How does a binder grip a surface where exposed strand backbone and greasy side chains lie among aspartates and lysines? It has to pair the backbone, cover the hydrocarbon and accommodate the charges all at once. That is the problem a nanobody faces on a plasmid stabilization system protein from Methanomicrobiales.

The target, possibly one domain of that protein: MRAAVFFADDRIKESFLALAASTAEDAEIYRCLNEAFDALALNAFCGIQIPKRLIPKSYITKYGIDNLWKYNFHKNWRLMYSVAGDGKTVVALILEWLPHKEYERRFGY

The starting nanobody: EVQLVESGGGVVQPGGSLRLSCAASGFEVRYFYTYWYRQAAGIERELIASIRSSGSTNYADSVKGRFTISRDNSENTMYLQMNSLRAEDTGLYYCVKHYLQHGPYEVLKRVWGQGTLVTVSS

Structure prediction before any mutation:
């Protein structure tokens, strides 16, 4: 299912754009995120859906979502996103991206 | 442009019922996902119900089985039927639509109504 990629808020968009003009390591994350966004644009359901009971409440309250997905990219990073729509367009809503250790801490592994 | 106007809020006893309405203009509710949010004092707003263009619905666990979202496409109006109301349901209730006039890789915007107050007290 093709989708339009949007950021959940200004902070996330600004964080994404800042990666391009930062360290070489951040520029690599920027490149990999662009590839992830392209994949989501072609198929919003290409990630792994988090079971509803396991969604941290902070995602629900902060972003007003009813579903959560993860997309694995780069060396064990996770892109957290939600699927929404406006009737004519499926939306992949970008919430945040996490390195492996932060993902494990966030989800209690 | 796009406008949402909520109505039907009021004061009710615990266990009572209310039906909220959301009159839409500038778009046709039958083609768009629409949402109900609520906000209690001092708390972040909570998504409580959604209806997709297909007619499929989703509910927060806190209201599931008690609240029903619906729409009347001929009146361009969305509804929230609230049954078995509890004190914790007190708050401002908003209907919401996503706004995608900007191209991709922008920040998602929401169009909100002004809200309708629901007070559940004895």
């Amino acid at each position: 299912m093709r989708a339009a990629v949007f950021f959940a808020d200004d902070r996330i968009k600004e964080s994404f754009l800042a990666l391009a003009a930062s360290t070489a390591e951040d520029a690599e994350i920027y490149r990999c995120l662009n590839e992830a966004f392209d994949a989501l644009a072609l198929n919003a359901f290409c990630g792994i859906q988090i079971p509803k009971r396991l969604i941290p409440k902070s995602y629900i309250t902060k972003y007003g979502i009813d579903n959560l997905w993860k997309y694995n990219f780069h060396k064990n990073w996770r892109l957290m996103y939600s699927v929404a729509g406006d009737g004519k367009t499926v939306v992949a809503l970008i919430l945040e991206w996490l390195p492996h250790k932060e993902y494990e801490r966030r989800f209690g592994y | 442009e796009v406008q949402l106007v909520e109505s039907g809020g009021g004061v009710v006893q615990p266990g009572g019922s209310l039906r909220l309405s959301c009159a839409a203009s500038g778009f046709e509710v039958r083609y768009f996902y629409t949402y109900w949010y609520r906000q209690a004092a001092g708390i972040e707003r909570e998504l409580i119900a959604s209806i997709r263009s297909s007619g499929s619905t989703n509910y927060a666990d806190s209201v599931k089985g008690r609240f029903t979202i619906s729409r009347d496409n001929s009146e361009n109006t969305m509804y929230l039927q609230m049954n078995s109301l509890r004190a914790e349901d007190t708050g401002l209730y908003y209907c919401v639509k996503h706004y995608l006039q900007h191209g991709p890789y922008e920040v998602l915007k929401r169009v909100w109504g002004q809200g309708t107050l629901v007070t559940v007290s004895s």

All structures here are computed, and each change in binding reflects a prediction model's assessment of the interface, with nothing measured. Numbering is sequential along each chain, not by an antibody scheme. Each candidate mutates the best nanobody so far, the incumbent, and is compared with it.

Q: In the starting binder, CDR1's Phe32 rests on target Asp86. In CDR3, Glu106 pairs its backbone with target Phe7 and forms a salt bridge with Lys13, while Lys109 has no steady partner. What does F32L+E106P+K109R do?

A: Predicted affinity is much higher, and this candidate becomes the incumbent. The pose shifts. Leu32 lies on target Ala84 and Gly85, Pro106 keeps the backbone bond and adds contact with target Phe6, and Arg109 forms a salt bridge with target Asp10, though close to the like charge of Lys13. Binder Tyr35 takes over the hydrogen bond to the target's Gly64 backbone from Tyr37, which now bonds to that of Thr61. Proline may stiffen the pairing segment, but the credit cannot be divided.

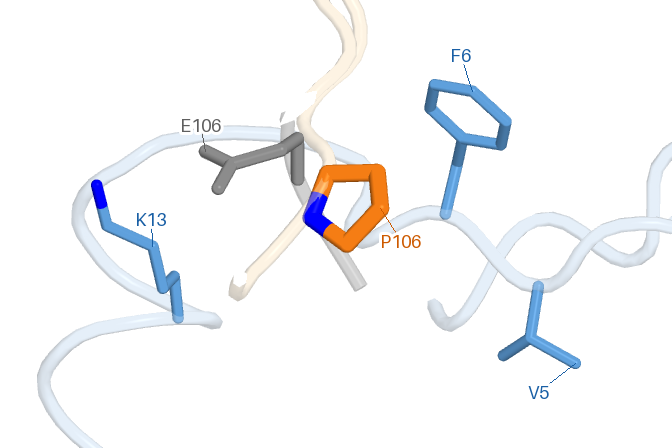
E106P is shown beside target Val5, Phe6 and Lys13, with the old side chain gray, the new one orange and target residues blue. Dashes in these pictures mark polar contacts in a single prediction; the text follows the consensus of the predictions, so the two can differ.

Q: Binder Tyr33 touches target Ala84, Ser54 in CDR2 grazes target Asp86, and Arg109 pairs with target Asp10. How does Y33R+S54N+R109N fare?

A: It is expected to reduce affinity sharply. No reliable pose emerges, so there are no new contacts to read. Losing both an aromatic contact and a salt bridge is a plausible cause.

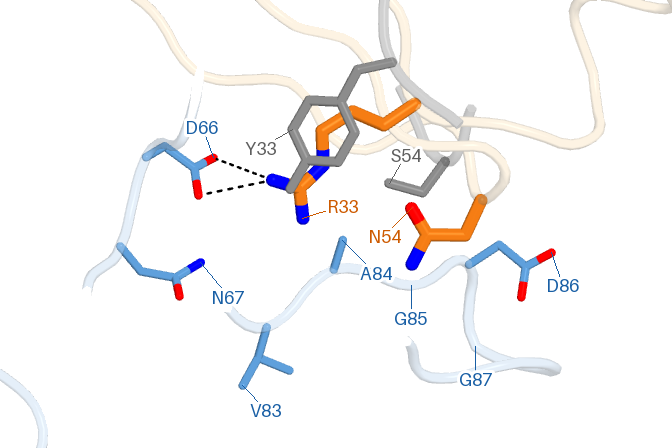
Y33R+S54N is shown with target Asp66, Ala84, Asp86 and their neighbours.

Q: Within CDR3, Gln101 brushes target Phe6, Pro106 sits against that ring, and Arg109 reaches target Asp10. What about Q101D+P106L+R109K?

A: Predicted affinity is far lower, and the binder's placement is uncertain. Leucine lacks proline's backbone restraint, and lysine found no steady partner at 109 in the starting design, so either could contribute.

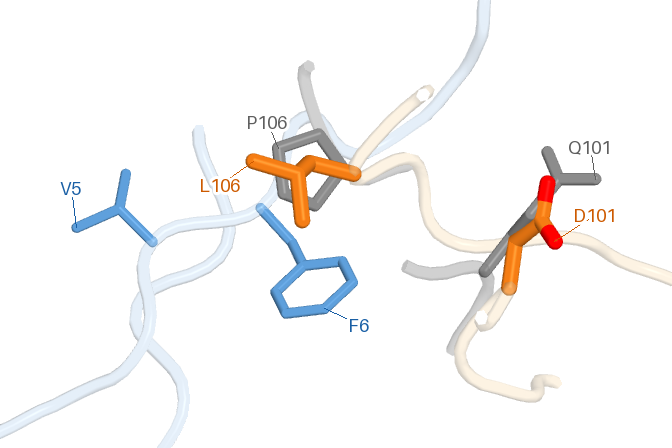
Q101D+P106L appears next to target Val5 and Phe6.

Q: Binder Tyr105 lies against target Phe7 and the helix residues Lys13 and Leu17. Suppose it changes along with Tyr33, on target Ala84, and Arg109, on target Asp10. What follows from Y33M+Y105F+R109N?

A: Much lower affinity is predicted, with no dependable pose. Phenylalanine removes only a hydroxyl, but a ring and a charge disappear elsewhere, so we cannot conclude that the hydroxyl matters.

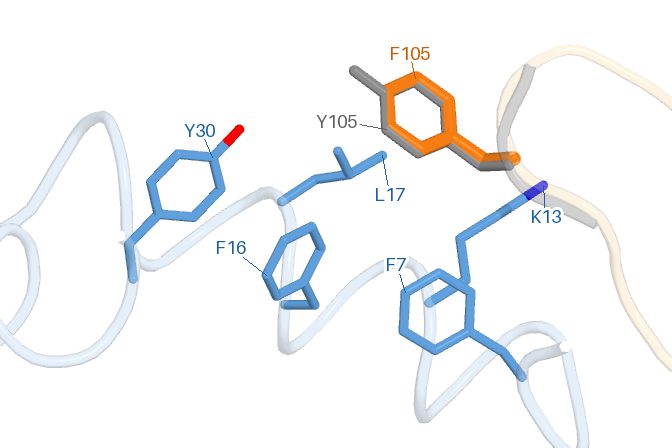
Y105F is shown among target Phe7, Lys13, Phe16, Leu17 and Tyr30.

Q: Leu32 covers target Ala84 and Gly85, and Asn58 in CDR2 lightly meets target Lys52 and Asp66. Leu108 pairs its backbone with target Phe7 and touches Ala8 and Leu93. What would you expect of L32W+N58D+L108F?

A: These mutations are expected to reduce affinity greatly, and the complex cannot be modelled with confidence. Aromatic rings may be too bulky where the leucines lay close against the target.

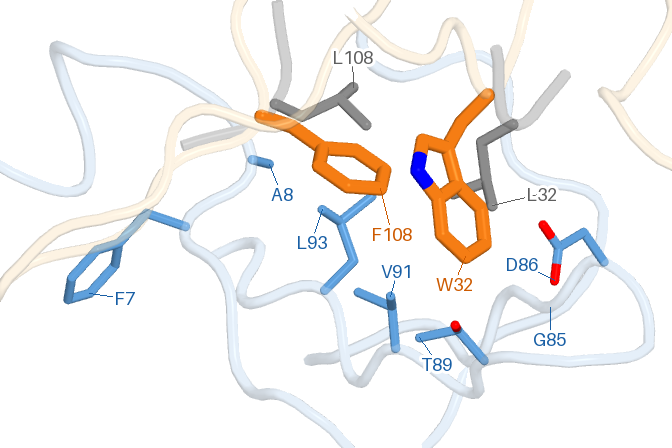
L32W+L108F is shown with target residues including Ala8, Gly85, Val91 and Leu93.

Q: Asn58 skims target Lys52 and Asp66, Tyr105 spans target Phe7, Lys13 and Leu17, and Arg109 holds target Asp10. Where does N58W+Y105R+R109H lead?

A: To lower predicted affinity. Trp58 finds target Ile60 and Leu32 gains target Val91, but neither Arg105 nor His109 keeps a steady contact. Binder Tyr37 also loses its bond to target Thr61, and His102 leaves target Phe6. The added packing apparently cannot repay these losses.

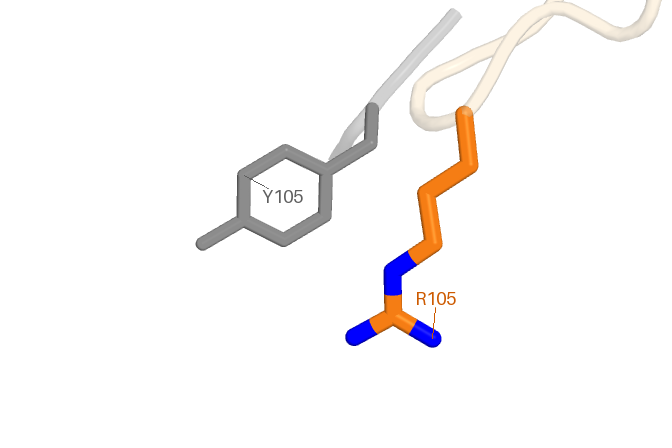
Y105R is shown with the old binder laid onto the new pose and no target residue near enough to draw.

Q: Pro104 has no steady partner, its neighbour Tyr105 lies on target Phe7, Lys13 and Leu17, and Asn58 just reaches target Lys52 and Asp66. How does N58R+P104D+Y105V compare?

A: Its predicted affinity is far lower, without a trustworthy pose. Valine may be too short to cover what tyrosine did, and removing proline may loosen the loop.

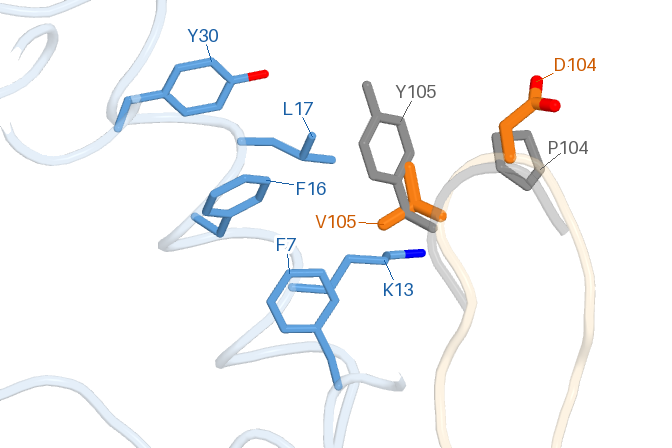
P104D+Y105V is shown near target Phe7, Lys13, Phe16, Leu17 and Tyr30.

Q: Ser54 makes only glancing contact with target Asp86, as Asn58 does with target Lys52 and Asp66, while Pro106 engages target Phe6 and Phe7. What if all three become aromatic, in S54F+N58F+P106Y?

A: The combination is expected to reduce affinity severely. No clear binding mode is found. Perhaps the phenyl rings suit their charged neighbours poorly, or CDR3 misses its proline.

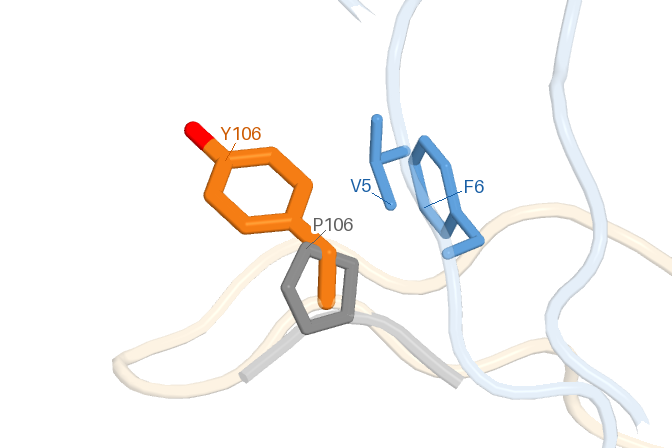
P106Y is drawn beside target Val5 and Phe6.

Q: Consider Leu32 on target Ala84 and Gly85, Tyr105 on target Phe7, Lys13 and Leu17, and Arg109 on target Asp10. What does L32I+Y105E+R109Q bring?

A: Predicted affinity is much lower, and the pose is unresolved. Glutamate might pair with target Lys13, but it is probably a poor cover for the hydrophobic residues alongside, and neutral glutamine cannot form a salt bridge.

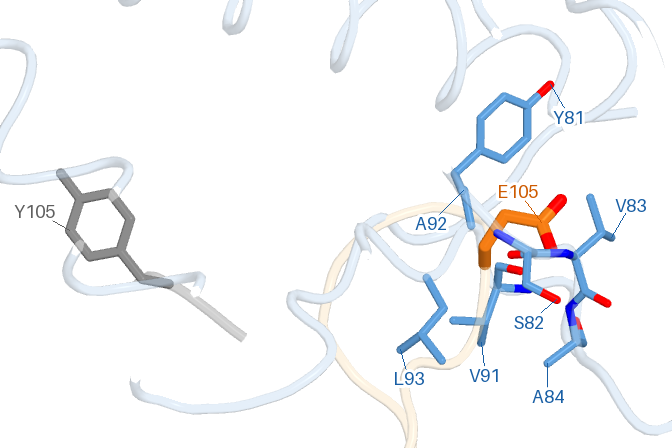
Y105E is shown with the variant laid onto the earlier pose, near target Tyr81 to Ala84 and Val91 to Leu93.

Q: Tyr33 contacts target Ala84, Ser53 in CDR2 grazes target Asp86, and Arg109 pairs with target Asp10. What happens with Y33L+S53G+R109E?

A: It is expected to reduce affinity by a wide margin. With no credible pose we can only infer a cause, and repulsion between Glu109 and target Asp10 is a natural suspect.

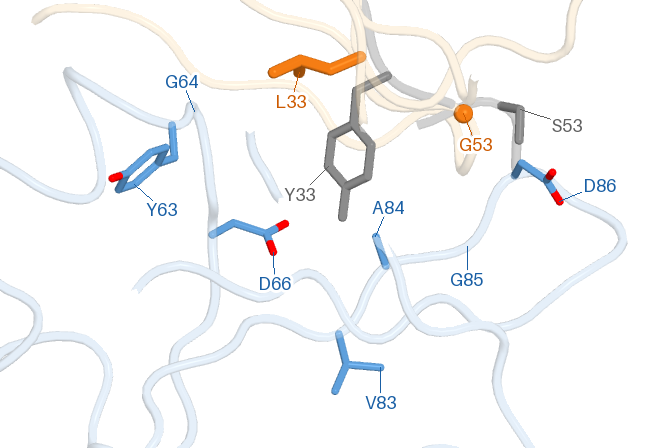
Y33L+S53G is shown with target residues including Gly64, Asp66, Ala84 and Asp86.

Q: Arg52 in CDR2 forms a salt bridge with target Asp66. In CDR3, Leu100 touches target Phe6 and Val91, and Val107 touches target Phe7 and Asp9. How about R52N+L100Y+V107L?

A: Predicted affinity falls far below the incumbent's, and the binder is not reliably placed. The missing charge could be responsible, as could crowding by the larger side chains.

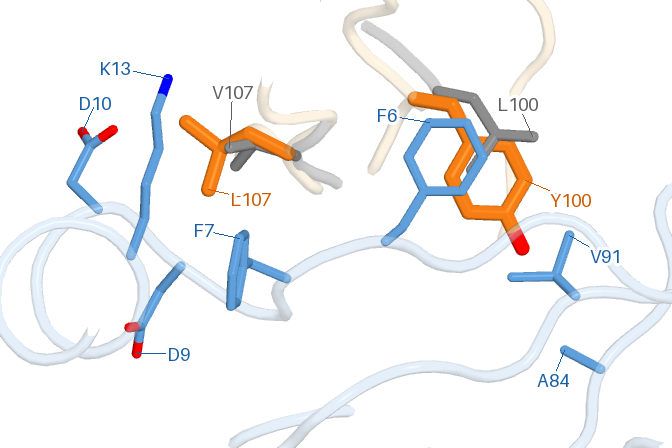
L100Y+V107L appears with target Phe6, Phe7, Asp9, Val91 and nearby residues.

Q: Tyr33 rests on target Ala84, Arg52 pairs with target Asp66, and Leu108 touches target Ala8 and Leu93 while bonding to the Phe7 backbone. What is the effect of Y33R+R52K+L108A?

A: Predicted affinity is lower. Arg33 and Lys52 both form salt bridges with target Asp66, and Arg33 bonds to the target's Gly64 backbone. Ala108 keeps the backbone pairing but gives up target Leu93, which Leu32 now touches in place of Gly85. Binder Arg110 moves its hydrogen bond from the target's Ala8 backbone to that of Lys62. An extra salt bridge guarantees nothing, and these contacts single out no culprit.

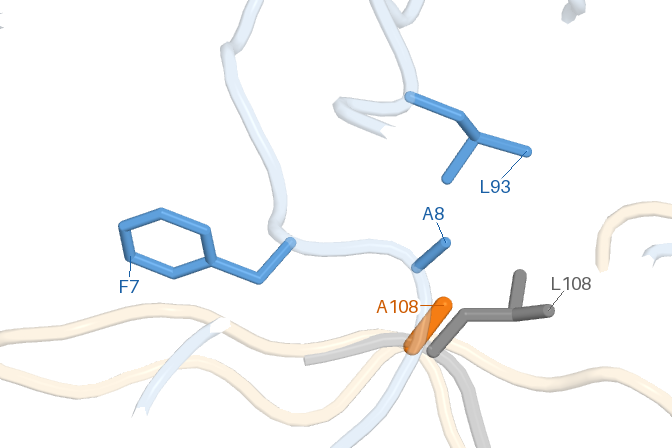
L108A is shown beside target Phe7, Ala8 and Leu93.

Q: Leu32 lies on target Ala84 and Gly85, Ser53 brushes target Asp86, and Arg110 in CDR3 bonds to the target's Ala8 backbone. What comes of L32I+S53P+R110P?

A: This candidate is expected to reduce affinity strongly, and it yields no convincing pose. Proline cannot donate arginine's hydrogen bond, and either new proline might distort its loop.

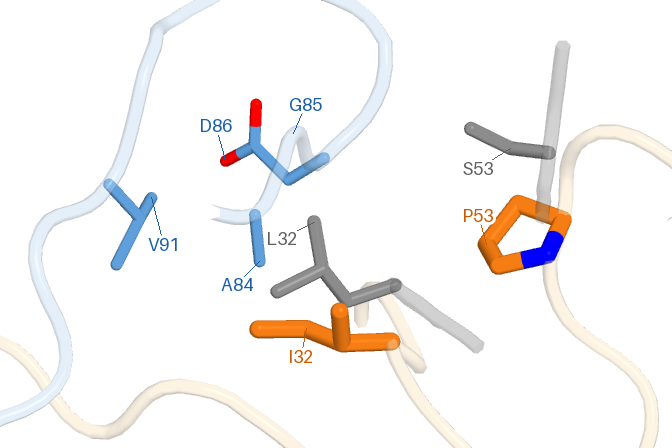
L32I+S53P is shown with target Ala84, Gly85, Asp86 and Val91.

Q: Ser53 only just meets target Asp86, His102 in CDR3 leans on target Phe6, and Val107 lies on target Phe7 and Asp9. How does S53V+H102Y+V107T fare?

A: It is expected to enhance affinity and becomes the incumbent. Val53 now sits against target Asp86, while Tyr102 and Thr107 keep their predecessors' partners. Fuller contact at 53, a larger ring on target Phe6 or a hydroxyl near Asp9 could each help.

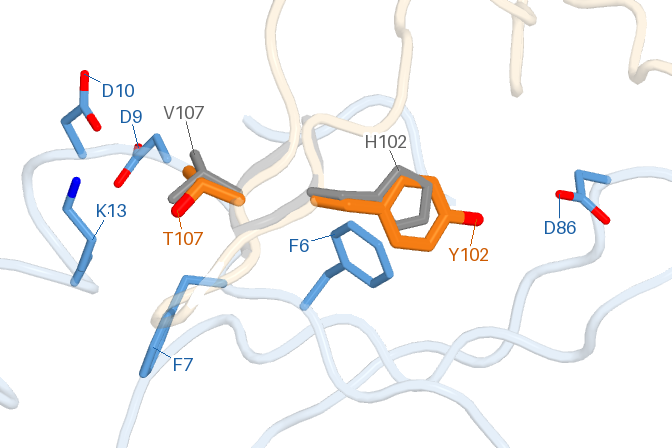
H102Y+V107T is shown with target residues including Phe6, Phe7 and Asp9.

Q: In this incumbent, Pro104 still lacks a steady partner, Thr107 touches target Phe7 and Asp9, and Arg109 pairs with target Asp10. What does P104D+T107V+R109K do?

A: Predicted affinity is much lower, with no settled pose. Valine served at 107 in earlier incumbents, so suspicion leans toward the lost proline or arginine, though neither is tested alone.

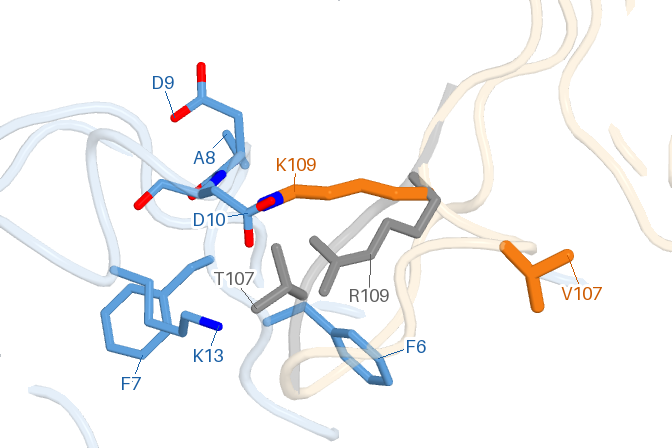
T107V+R109K is shown with the variant laid onto the earlier pose, beside target Phe6 to Asp10 and Lys13.

Q: Val29 in CDR1 has no steady target contact, and His98 in CDR3 grazes target Tyr63. Leu108 bonds to the target's Phe7 backbone and touches Ala8 and Leu93. What would you expect of V29G+H98R+L108A?

A: Predicted affinity is much higher, making this the incumbent. Arg98 hydrogen-bonds to the backbones of target Ala8 and Tyr63 and lies against Leu93. Ala108 keeps its backbone pairing and touches target Phe6, while Gly29 has no steady partner. Elsewhere, Tyr33 gains a hydrogen bond to target Asp66, Leu32 gains target Val91, and Arg110 loses its bond to target Ala8.

L108A has now appeared with both lower and higher predicted affinity, so its company matters. Alanine may make room for Arg98 to take over Leu93, although no candidate isolates that pairing.

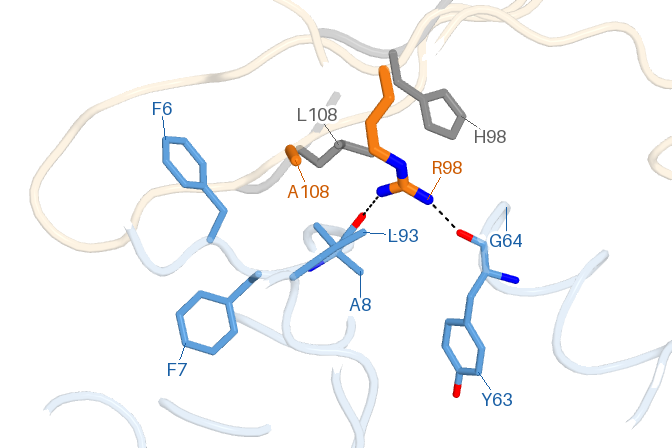
H98R+L108A is shown among target Phe6, Phe7, Ala8, Tyr63, Gly64 and Leu93.

The best design overall carries V29G+F32L+S53V+H98R+H102Y+E106P+V107T+L108A+K109R, and its predicted affinity is far higher than that of the start.

Its sequence: EVQLVESGGGVVQPGGSLRLSCAASGFEGRYLYTYWYRQAAGIERELIASIRVSGSTNYADSVKGRFTISRDNSENTMYLQMNSLRAEDTGLYYCVKRYLQYGPYPTARRVWGQGTLVTVSS

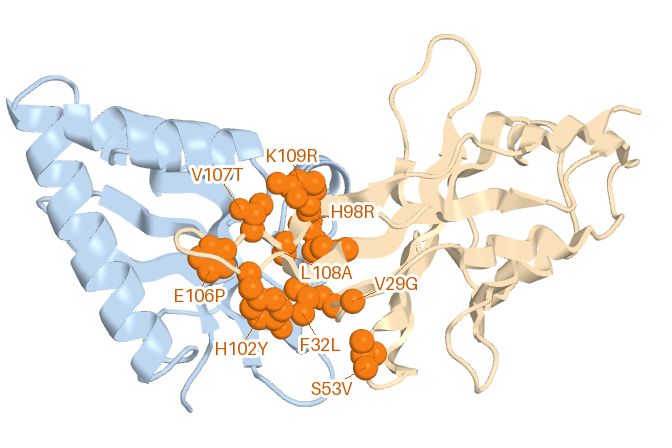
The whole final complex is shown with the target pale blue, the binder pale orange and the side chains that differ from the start as orange spheres.

What, then, does this target want? The predictions favor a CDR3 that pairs with the backbone of target Phe7 through positions 106 and 108, with proline at the first and, when Arg98 covers target Leu93, alanine at the second. They favor hydrophobic cover around that pairing, with Leu100 and Tyr102 on target Phe6 and Tyr105 between target Phe7 and the adjoining helix. Moderate aliphatic side chains at 32 and 53 suit the target's stretch from Ala84 to Asp86. Binder arginines at 30, 52 and 109 meet target Asp86, Asp66 and Asp10 respectively, while Tyr35, Tyr37, Arg98 and Arg110 hydrogen-bond to target backbone.

The predictions disfavor every candidate that replaces Tyr33, Tyr105, Pro106 or Arg109, as well as those that put new aromatic bulk at 32, 100 or 108 or prolines at 53 and 110. Because the mutations always come in groups, these are cautions drawn from combinations, and no single substitution is shown to be at fault.